Mutational analysis of a helical minibinder against a bacterial cupin

The surface that this minibinder covers on its target, a bacterial cupin, consists of several loops and a short stretch of helix, and is rich in glutamate. The 63-residue binder lays two helices across it.

Target sequence: MEHYTIATVAEQHSDFRRVLWTGKHSQLVIMTVPPGGEIGEEVHEVDQILSFVSGVGEAVVSGDKRKVAQGDLVIVPAGRKHNFINTGPNPLVLYTVYAPAEHADGAIHRTKEQADAMEEAGKDEPPSS

Starting binder sequence: LNAEEAFELRDFLKRLQRSLKRRAKRSGGGRRRALERAIRETQSALRAVRAYESYLKEEARRQ

Modelled complex:
């Protein structure tokens, strides 16, 4: 059994992305987006579920915009263009599940800039199945 | 290139890089070296496209 006090764990870290667990069929990741920041426009070949722990932001999925805040959950089906933008004065804190994995196991990206650089270098690939 | 086209190109290059890396892992010798060269060129292109996306965002902000 893998057990996380997930809201507490997500709040205790300030990394842009930190992979907590990678399974055969899914991956658990925590994220913190600083004020004025964003996750960045992306399309994934996997499903993504995002659960917001604290802060306020805007979800953009296939051009549809919605406010997100503590307790909200967003589902991004595979193939949908999306972004998440911090619109508040505090960090936007979330945990997210990819199905299947999207990021390298054990990845820790302190900033979005580092995450982008790791992707560009081919150092953020999920494990082969 | 407009912003949408740049995004689509970045997404394509990301997918291409992943495909090339999978193929290189299953290859050896000269084939692997050739694929590794292609991966390096793809990484360079990906950096250039991301930089161009940033340019477009900054240009729009100034307008």
């Amino acid at each position: 059994m893998e057990h996380y006090t997930i809201a507490t764990v997500a709040e205790q870290h300030s990394d842009f992305r930190r992979v907590l667990w990678t399974g055969k069929h899914s991956q658990l990741v925590i994220m913190t987006v600083p004020p004025g920041g964003e996750i960045g426009e992306e399309v994934h070949e996997v499903d993504q579920i995002l659960s917001f722990v604290s802060g306020v932001g805007e979800a953009v999925v296939s051009g549809d915009k919605r406010k997100v805040a503590q307790g909200d959950l967003v589902i991004v089906p595979a193939g949908r263009k999306h972004n998440f933008i911090n619109t508040g004065p505090n960090p936007l804190v979330l945990y997210t599940v990819y199905a299947p994995a999207e990021h390298a196991d054990g990845a820790i990206h302190r900033t979005k800039e580092q995450a982008d650089a790791m992707e560009e270098a081919g150092k953020d690939e999920p494990p082969s199945s | 290139l407009n912003a949408e086209e740049a995004f689509e190109l970045r997404d394509f290059l990301k997918r291409l890089q992943r495909s090339l890396k999978r193929r290189a892992k299953r290859s050896g010798g000269g084939r692997r070296r050739a694929l590794e060269r292609a991966i390096r060129e793809t990484q360079s292109a990906l950096r250039a496209v991301r930089a161009y996306e940033s340019y477009l965002k900054e240009e729009a902000r100034r307008q």

Every statement about binding rests on a computed assessment of a modelled interface, so neither structures nor outcomes are measured. Each design is compared with the parent sequence, the best up to that point, and its mutations are carried forward only if it improves on that parent.

The first design carries R10T and is expected to be a much weaker binder. On the binder's first helix, Arg10 forms a salt bridge with target Glu42 and a hydrogen bond to the backbone of Glu41. Threonine is uncharged and probably too short to replace these interactions, and the model no longer places the binder reliably.

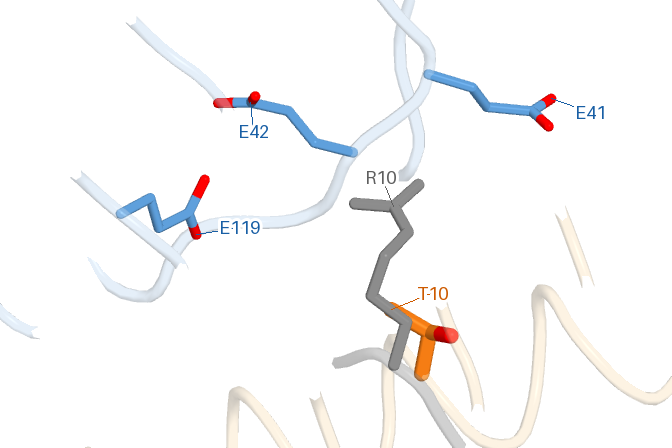
R10T, with the old side chain in gray, the new one in orange, and target Glu41, Glu42 and Glu119 in blue. Each close-up shows one of several predicted models, with close polar atoms joined by dashes; the text follows the consensus of the predictions, so the two can differ.

S19A is predicted to be tolerated, with essentially no change in affinity. Neither serine nor alanine makes a lasting contact with the target from this first-helix position, and the parent keeps Ser19.

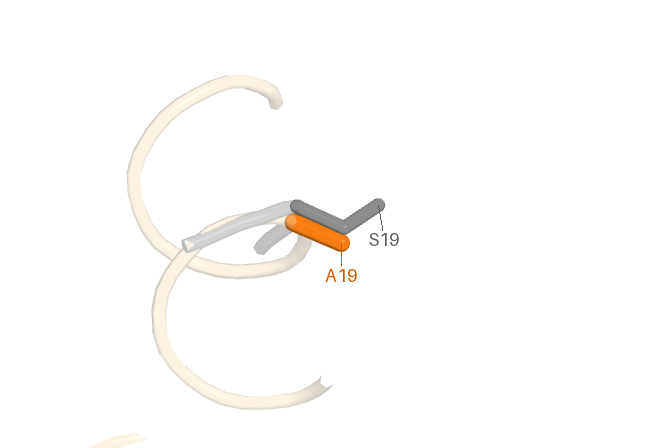
S19A, with no target residue near enough to be shown.

With K14E, predicted binding is far weaker. Lys14, on the first helix, forms salt bridges with target Glu42, Glu102 and Glu119. A carboxylate among these acids would presumably be repelled, and the design has no dependable bound arrangement.

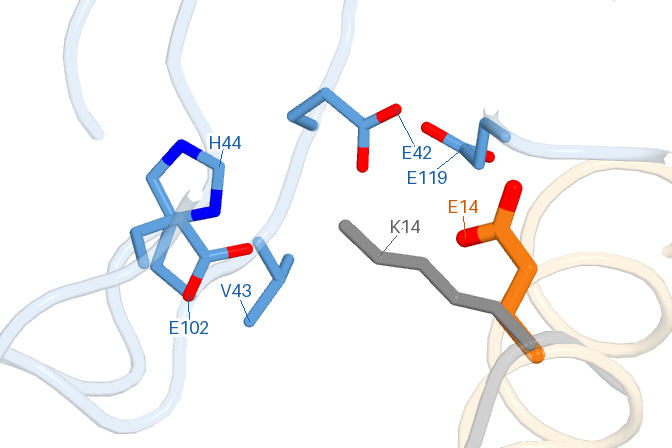
K14E superimposed on the parent complex, near target Glu42, Val43, His44, Glu102 and Glu119.

K21L is expected to enhance affinity. Lys21, further along the first helix, hydrogen-bonds to the backbone of target Gly122 and lies against Glu125. Leucine gives up the hydrogen bond but retains the packing, while binder Arg18 gains a salt bridge to Glu125. Leucine may cover the glutamate's nonpolar stem while leaving its charged tip to the arginine. This design becomes the parent sequence.

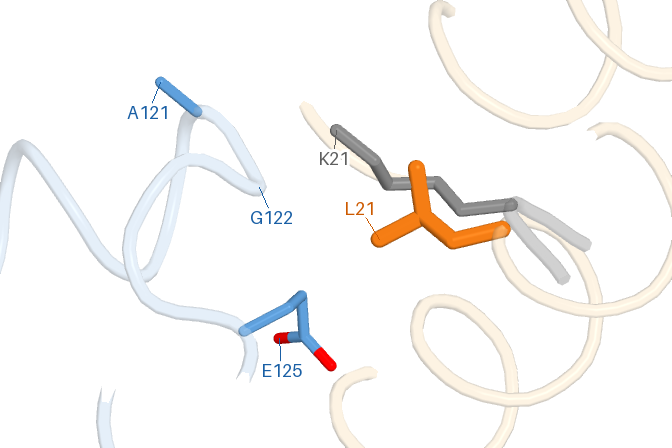
K21L beside target Ala121, Gly122 and Glu125.

The pair F7D/K57Y is predicted to be severely damaging. Phe7, early in the first helix, rests against target Glu41, Glu42, Val43 and Lys81, and Lys57, on the second helix, pairs with target Glu38. The mutant cannot be positioned with confidence. Replacing a broad ring with a small acid beside glutamates is a plausible cause, but the loss of the lysine's charge may contribute.

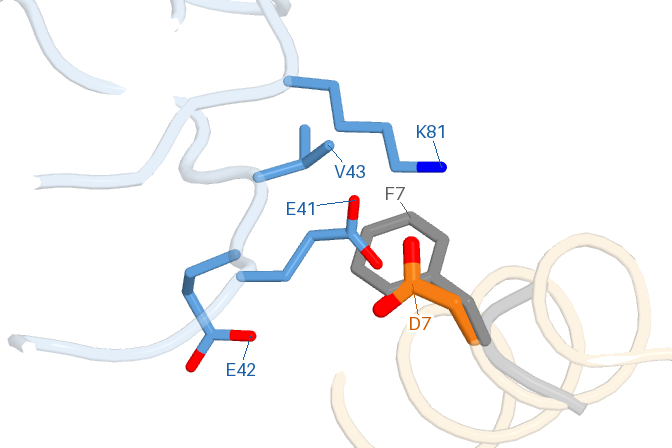
F7D overlaid on the parent complex, with target Glu41, Glu42, Val43 and Lys81.

For Q17N/Q43D, predicted affinity is lower. Gln17 on the first helix and Gln43 on the second hydrogen-bond to the target backbone at Glu120 and Ala121, respectively. The shorter replacements lose these bonds: Asn17 only grazes the target, and Asp43 sits against Glu120, bringing like charges together. The salt bridge from binder Lys57 to target Glu38 also disappears. The effects of the two mutations cannot be separated.

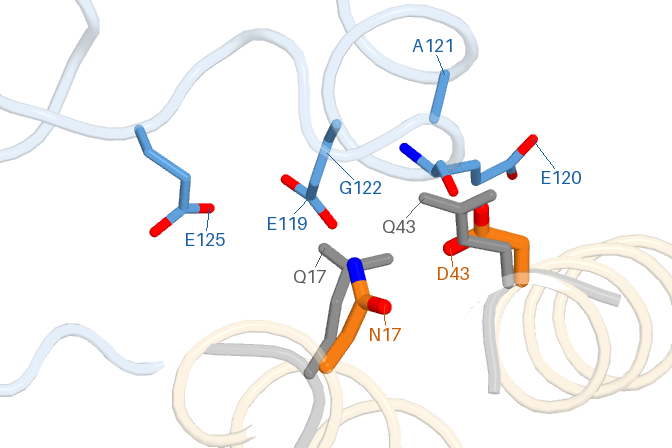
Q17N/Q43D facing target Glu119, Glu120, Ala121, Gly122 and Glu125.

K14H/Q17L is predicted to be advantageous. In the current parent, Lys14 bridges to target Glu42 and packs against Glu119; histidine retains only the packing. Leu17 loses the glutamine's backbone hydrogen bond and merely brushes target Glu119 and Glu120. Meanwhile, binder Gln43 gains a hydrogen bond to the Glu120 backbone and stops packing against Ala121. These contacts do not clearly explain the gain, and neither mutation can be credited alone. Both enter the parent sequence.

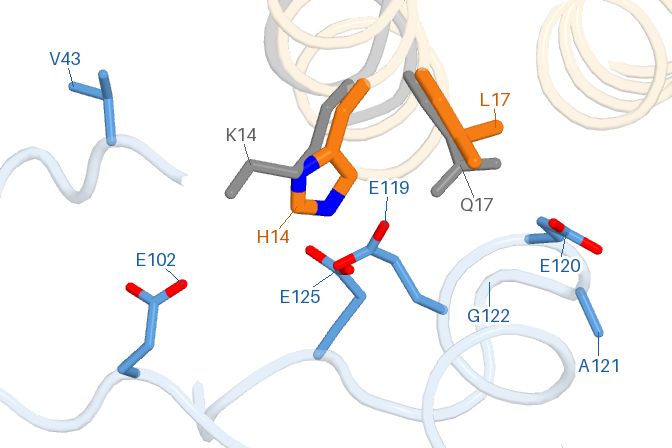
K14H/Q17L, with target residues including Glu102, Glu119, Glu120 and Ala121.

R50N is expected to reduce affinity sharply. From the second helix, Arg50 lies along the target helix and forms salt bridges with Asp116, Glu119 and Glu120. Asparagine offers just a hydrogen bond to Glu120, and binder His14 gains one to Glu119. Neutral hydrogen bonds appear to be a poor substitute for a long, charged side chain at this acidic cluster.

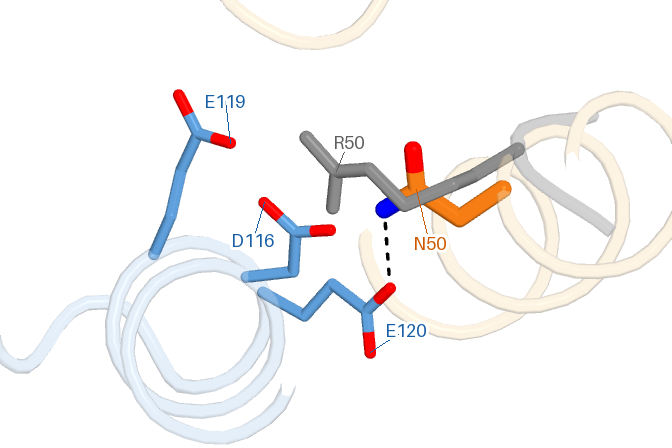
R50N opposite target Asp116, Glu119 and Glu120.

The L46R design is expected to be a weaker binder. Leu46, on the second helix, packs against target Glu120, whereas arginine forms a salt bridge with Glu119. Binder Arg50 also loses its packing against Glu120, as does Leu21 against target Gly122. The added charge pair seems not to repay the loss of close fit.

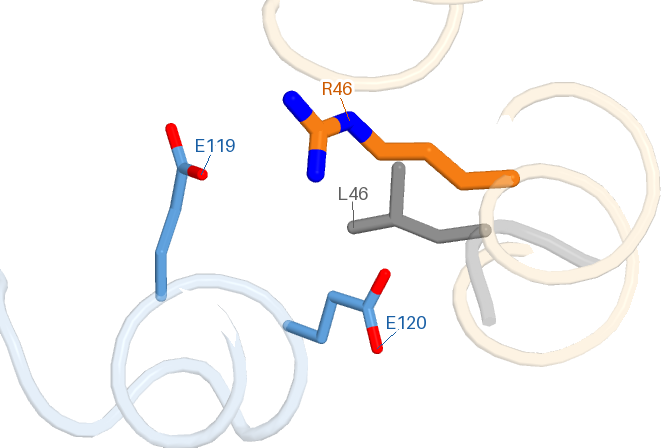
L46R next to target Glu119 and Glu120.

With H14N, predicted binding is much weaker. The histidine ring rests on target Glu119, while asparagine hydrogen-bonds to it instead, and binder Arg18 loses its bond to the backbone of target Glu102. Since lysine also packs against Glu119, position 14 may need enough bulk to cover that residue, without a negative charge.

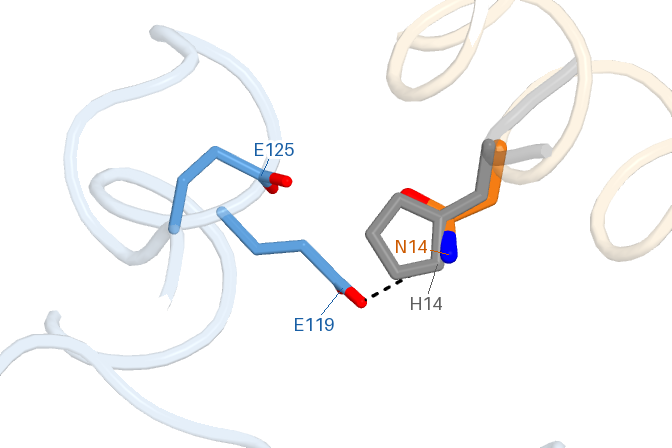
H14N near target Glu119 and Glu125.

For R18H/R47Y, predicted affinity is far lower. Arg18, on the first helix, forms salt bridges with target Glu102 and Glu125 and hydrogen-bonds to the Glu102 backbone. Arg47, on the second, leans on target Glu120. No convincing complex emerges for the mutant. The richer contacts of Arg18 suggest that it is the greater loss, although this design does not isolate it.

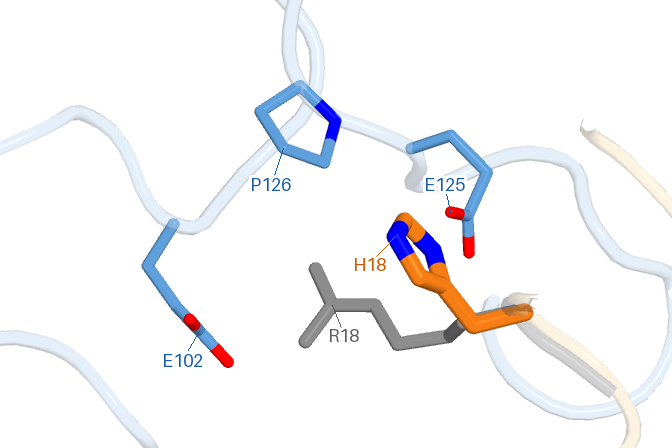
R18H with target Glu102, Glu125 and Pro126.

L21T is expected to reduce affinity. In this parent, Leu21 touches target Gly122 and Glu125, but threonine reaches only Glu125. Binder Arg18 gains a hydrogen bond to the backbone of target Asp124, apparently without making up the difference. Together with the earlier lysine, this suggests that a sizeable nonpolar side chain suits the position.

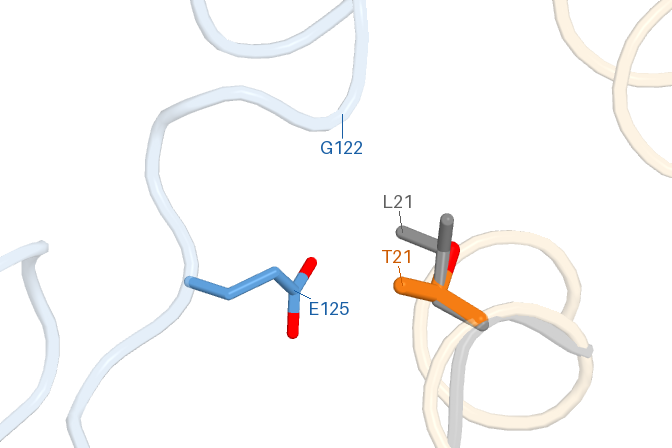
L21T alongside target Gly122 and Glu125.

R47N is predicted to be damaging. Arginine's packing against target Glu120 gives way to a hydrogen bond from asparagine, and binder Leu21 no longer rests on target Gly122. Both the length and the positive charge of arginine could be useful beside this acidic helix.

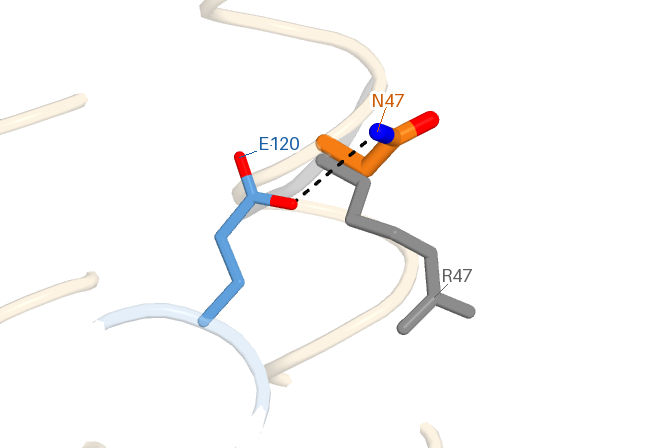
R47N beside target Glu120.

The design with F7R/R50K is expected to be a far weaker binder. It removes the ring that covers the target loop around Val43 and alters the side chain that bridges Asp116, Glu119 and Glu120, leaving the binder's placement uncertain. Lysine keeps the charge but lacks arginine's broad guanidinium group. Either mutation may be responsible, but extra net positive charge is evidently not sufficient.

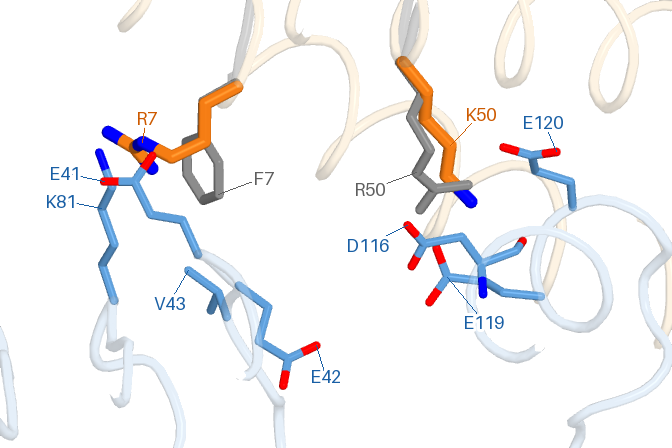
F7R/R50K superimposed on the parent complex, with target Glu41, Glu42, Val43, Lys81, Asp116, Glu119 and Glu120.

With R47L, predicted binding is weaker. Leucine still packs against target Glu120, and binder His14 gains a hydrogen bond to Glu119, so the contacts alone do not account for the decline. Leucine and asparagine both remove a positive charge, which suggests that Arg47 contributes longer-range electrostatic attraction.

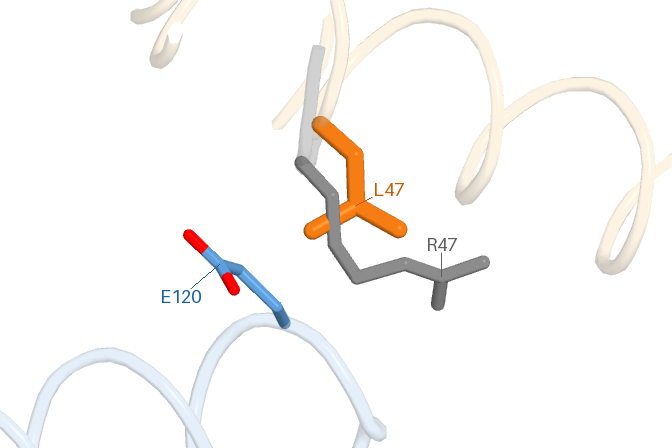
R47L against target Glu120.

R18K/L21V is predicted to be highly damaging. Lys18 keeps the salt bridge to target Glu102 and the packing against Glu125, but loses arginine's backbone hydrogen bond and its salt bridge to Glu125. Val21 scarcely reaches target Gly122 and Glu125, which leucine covers. Both replacements preserve chemical character, so reach and shape probably matter, though the share of each mutation is unknown.

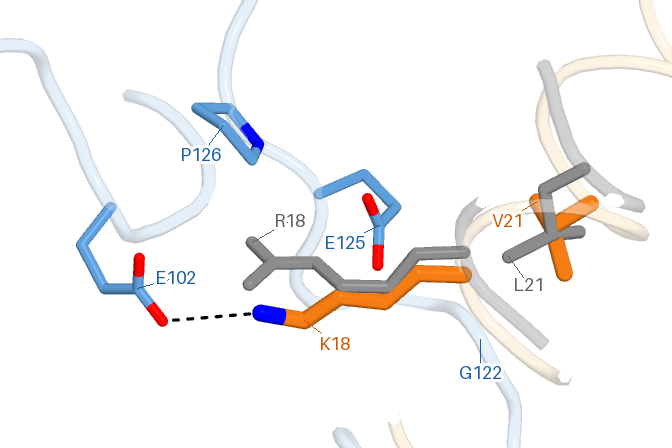
R18K/L21V near target Glu102, Gly122, Glu125 and Pro126.

D11I is expected to enhance affinity greatly. Asp11, on the first helix, only skims target Val43, whereas isoleucine packs against Glu42, and binder Arg18 gains a hydrogen bond to the backbone of target Asp124. The mutation probably helps both by removing a negative charge near an acidic loop and by adding nonpolar contact one turn from binder Phe7. It is carried forward.

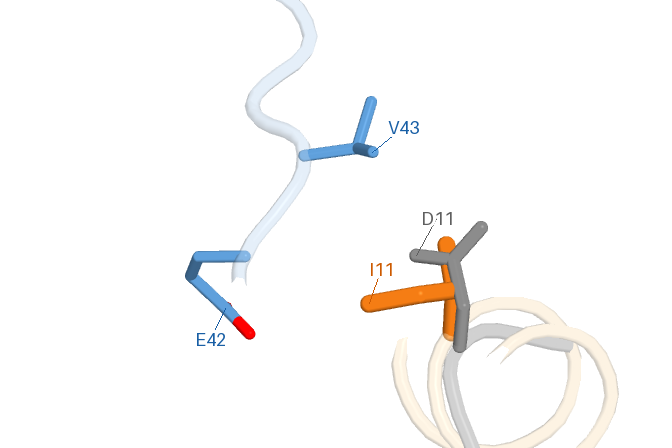
D11I beside target Glu42 and Val43.

The best design of the series carries D11I/K14H/Q17L/K21L. Its interface is modelled with confidence, and its predicted binding is far stronger than that of the starting design.

Final binder sequence: LNAEEAFELRIFLHRLLRSLLRRAKRSGGGRRRALERAIRETQSALRAVRAYESYLKEEARRQ

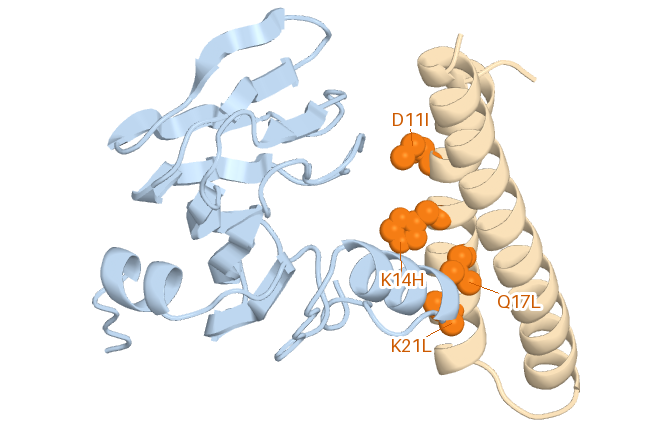
The whole final complex, with the target in pale blue, the binder in pale orange and the side chains that differ from the start as orange spheres.

Against this acidic surface, the predictions favor well-placed arginines flanked by side chains that pack closely. Binder Arg10 engages target Glu41 and Glu42, and binder Arg50 spans target Asp116, Glu119 and Glu120. Arginine is also preferred at position 47, beside target Glu120, and apparently at 18, between target Glu102 and Glu125, although position 18 is varied only in double mutants.

For packing, the predictions favor sizeable nonpolar residues at binder positions 11, 21 and 46, and histidine at 14 together with leucine at 17. The ring of Phe7 and the backbone hydrogen bonds made by Gln43 also seem worth keeping, again on the evidence of paired mutations. The changes to avoid are acids facing the target's glutamates, shorter side chains at the main contacts, and positive charge added at the expense of packing.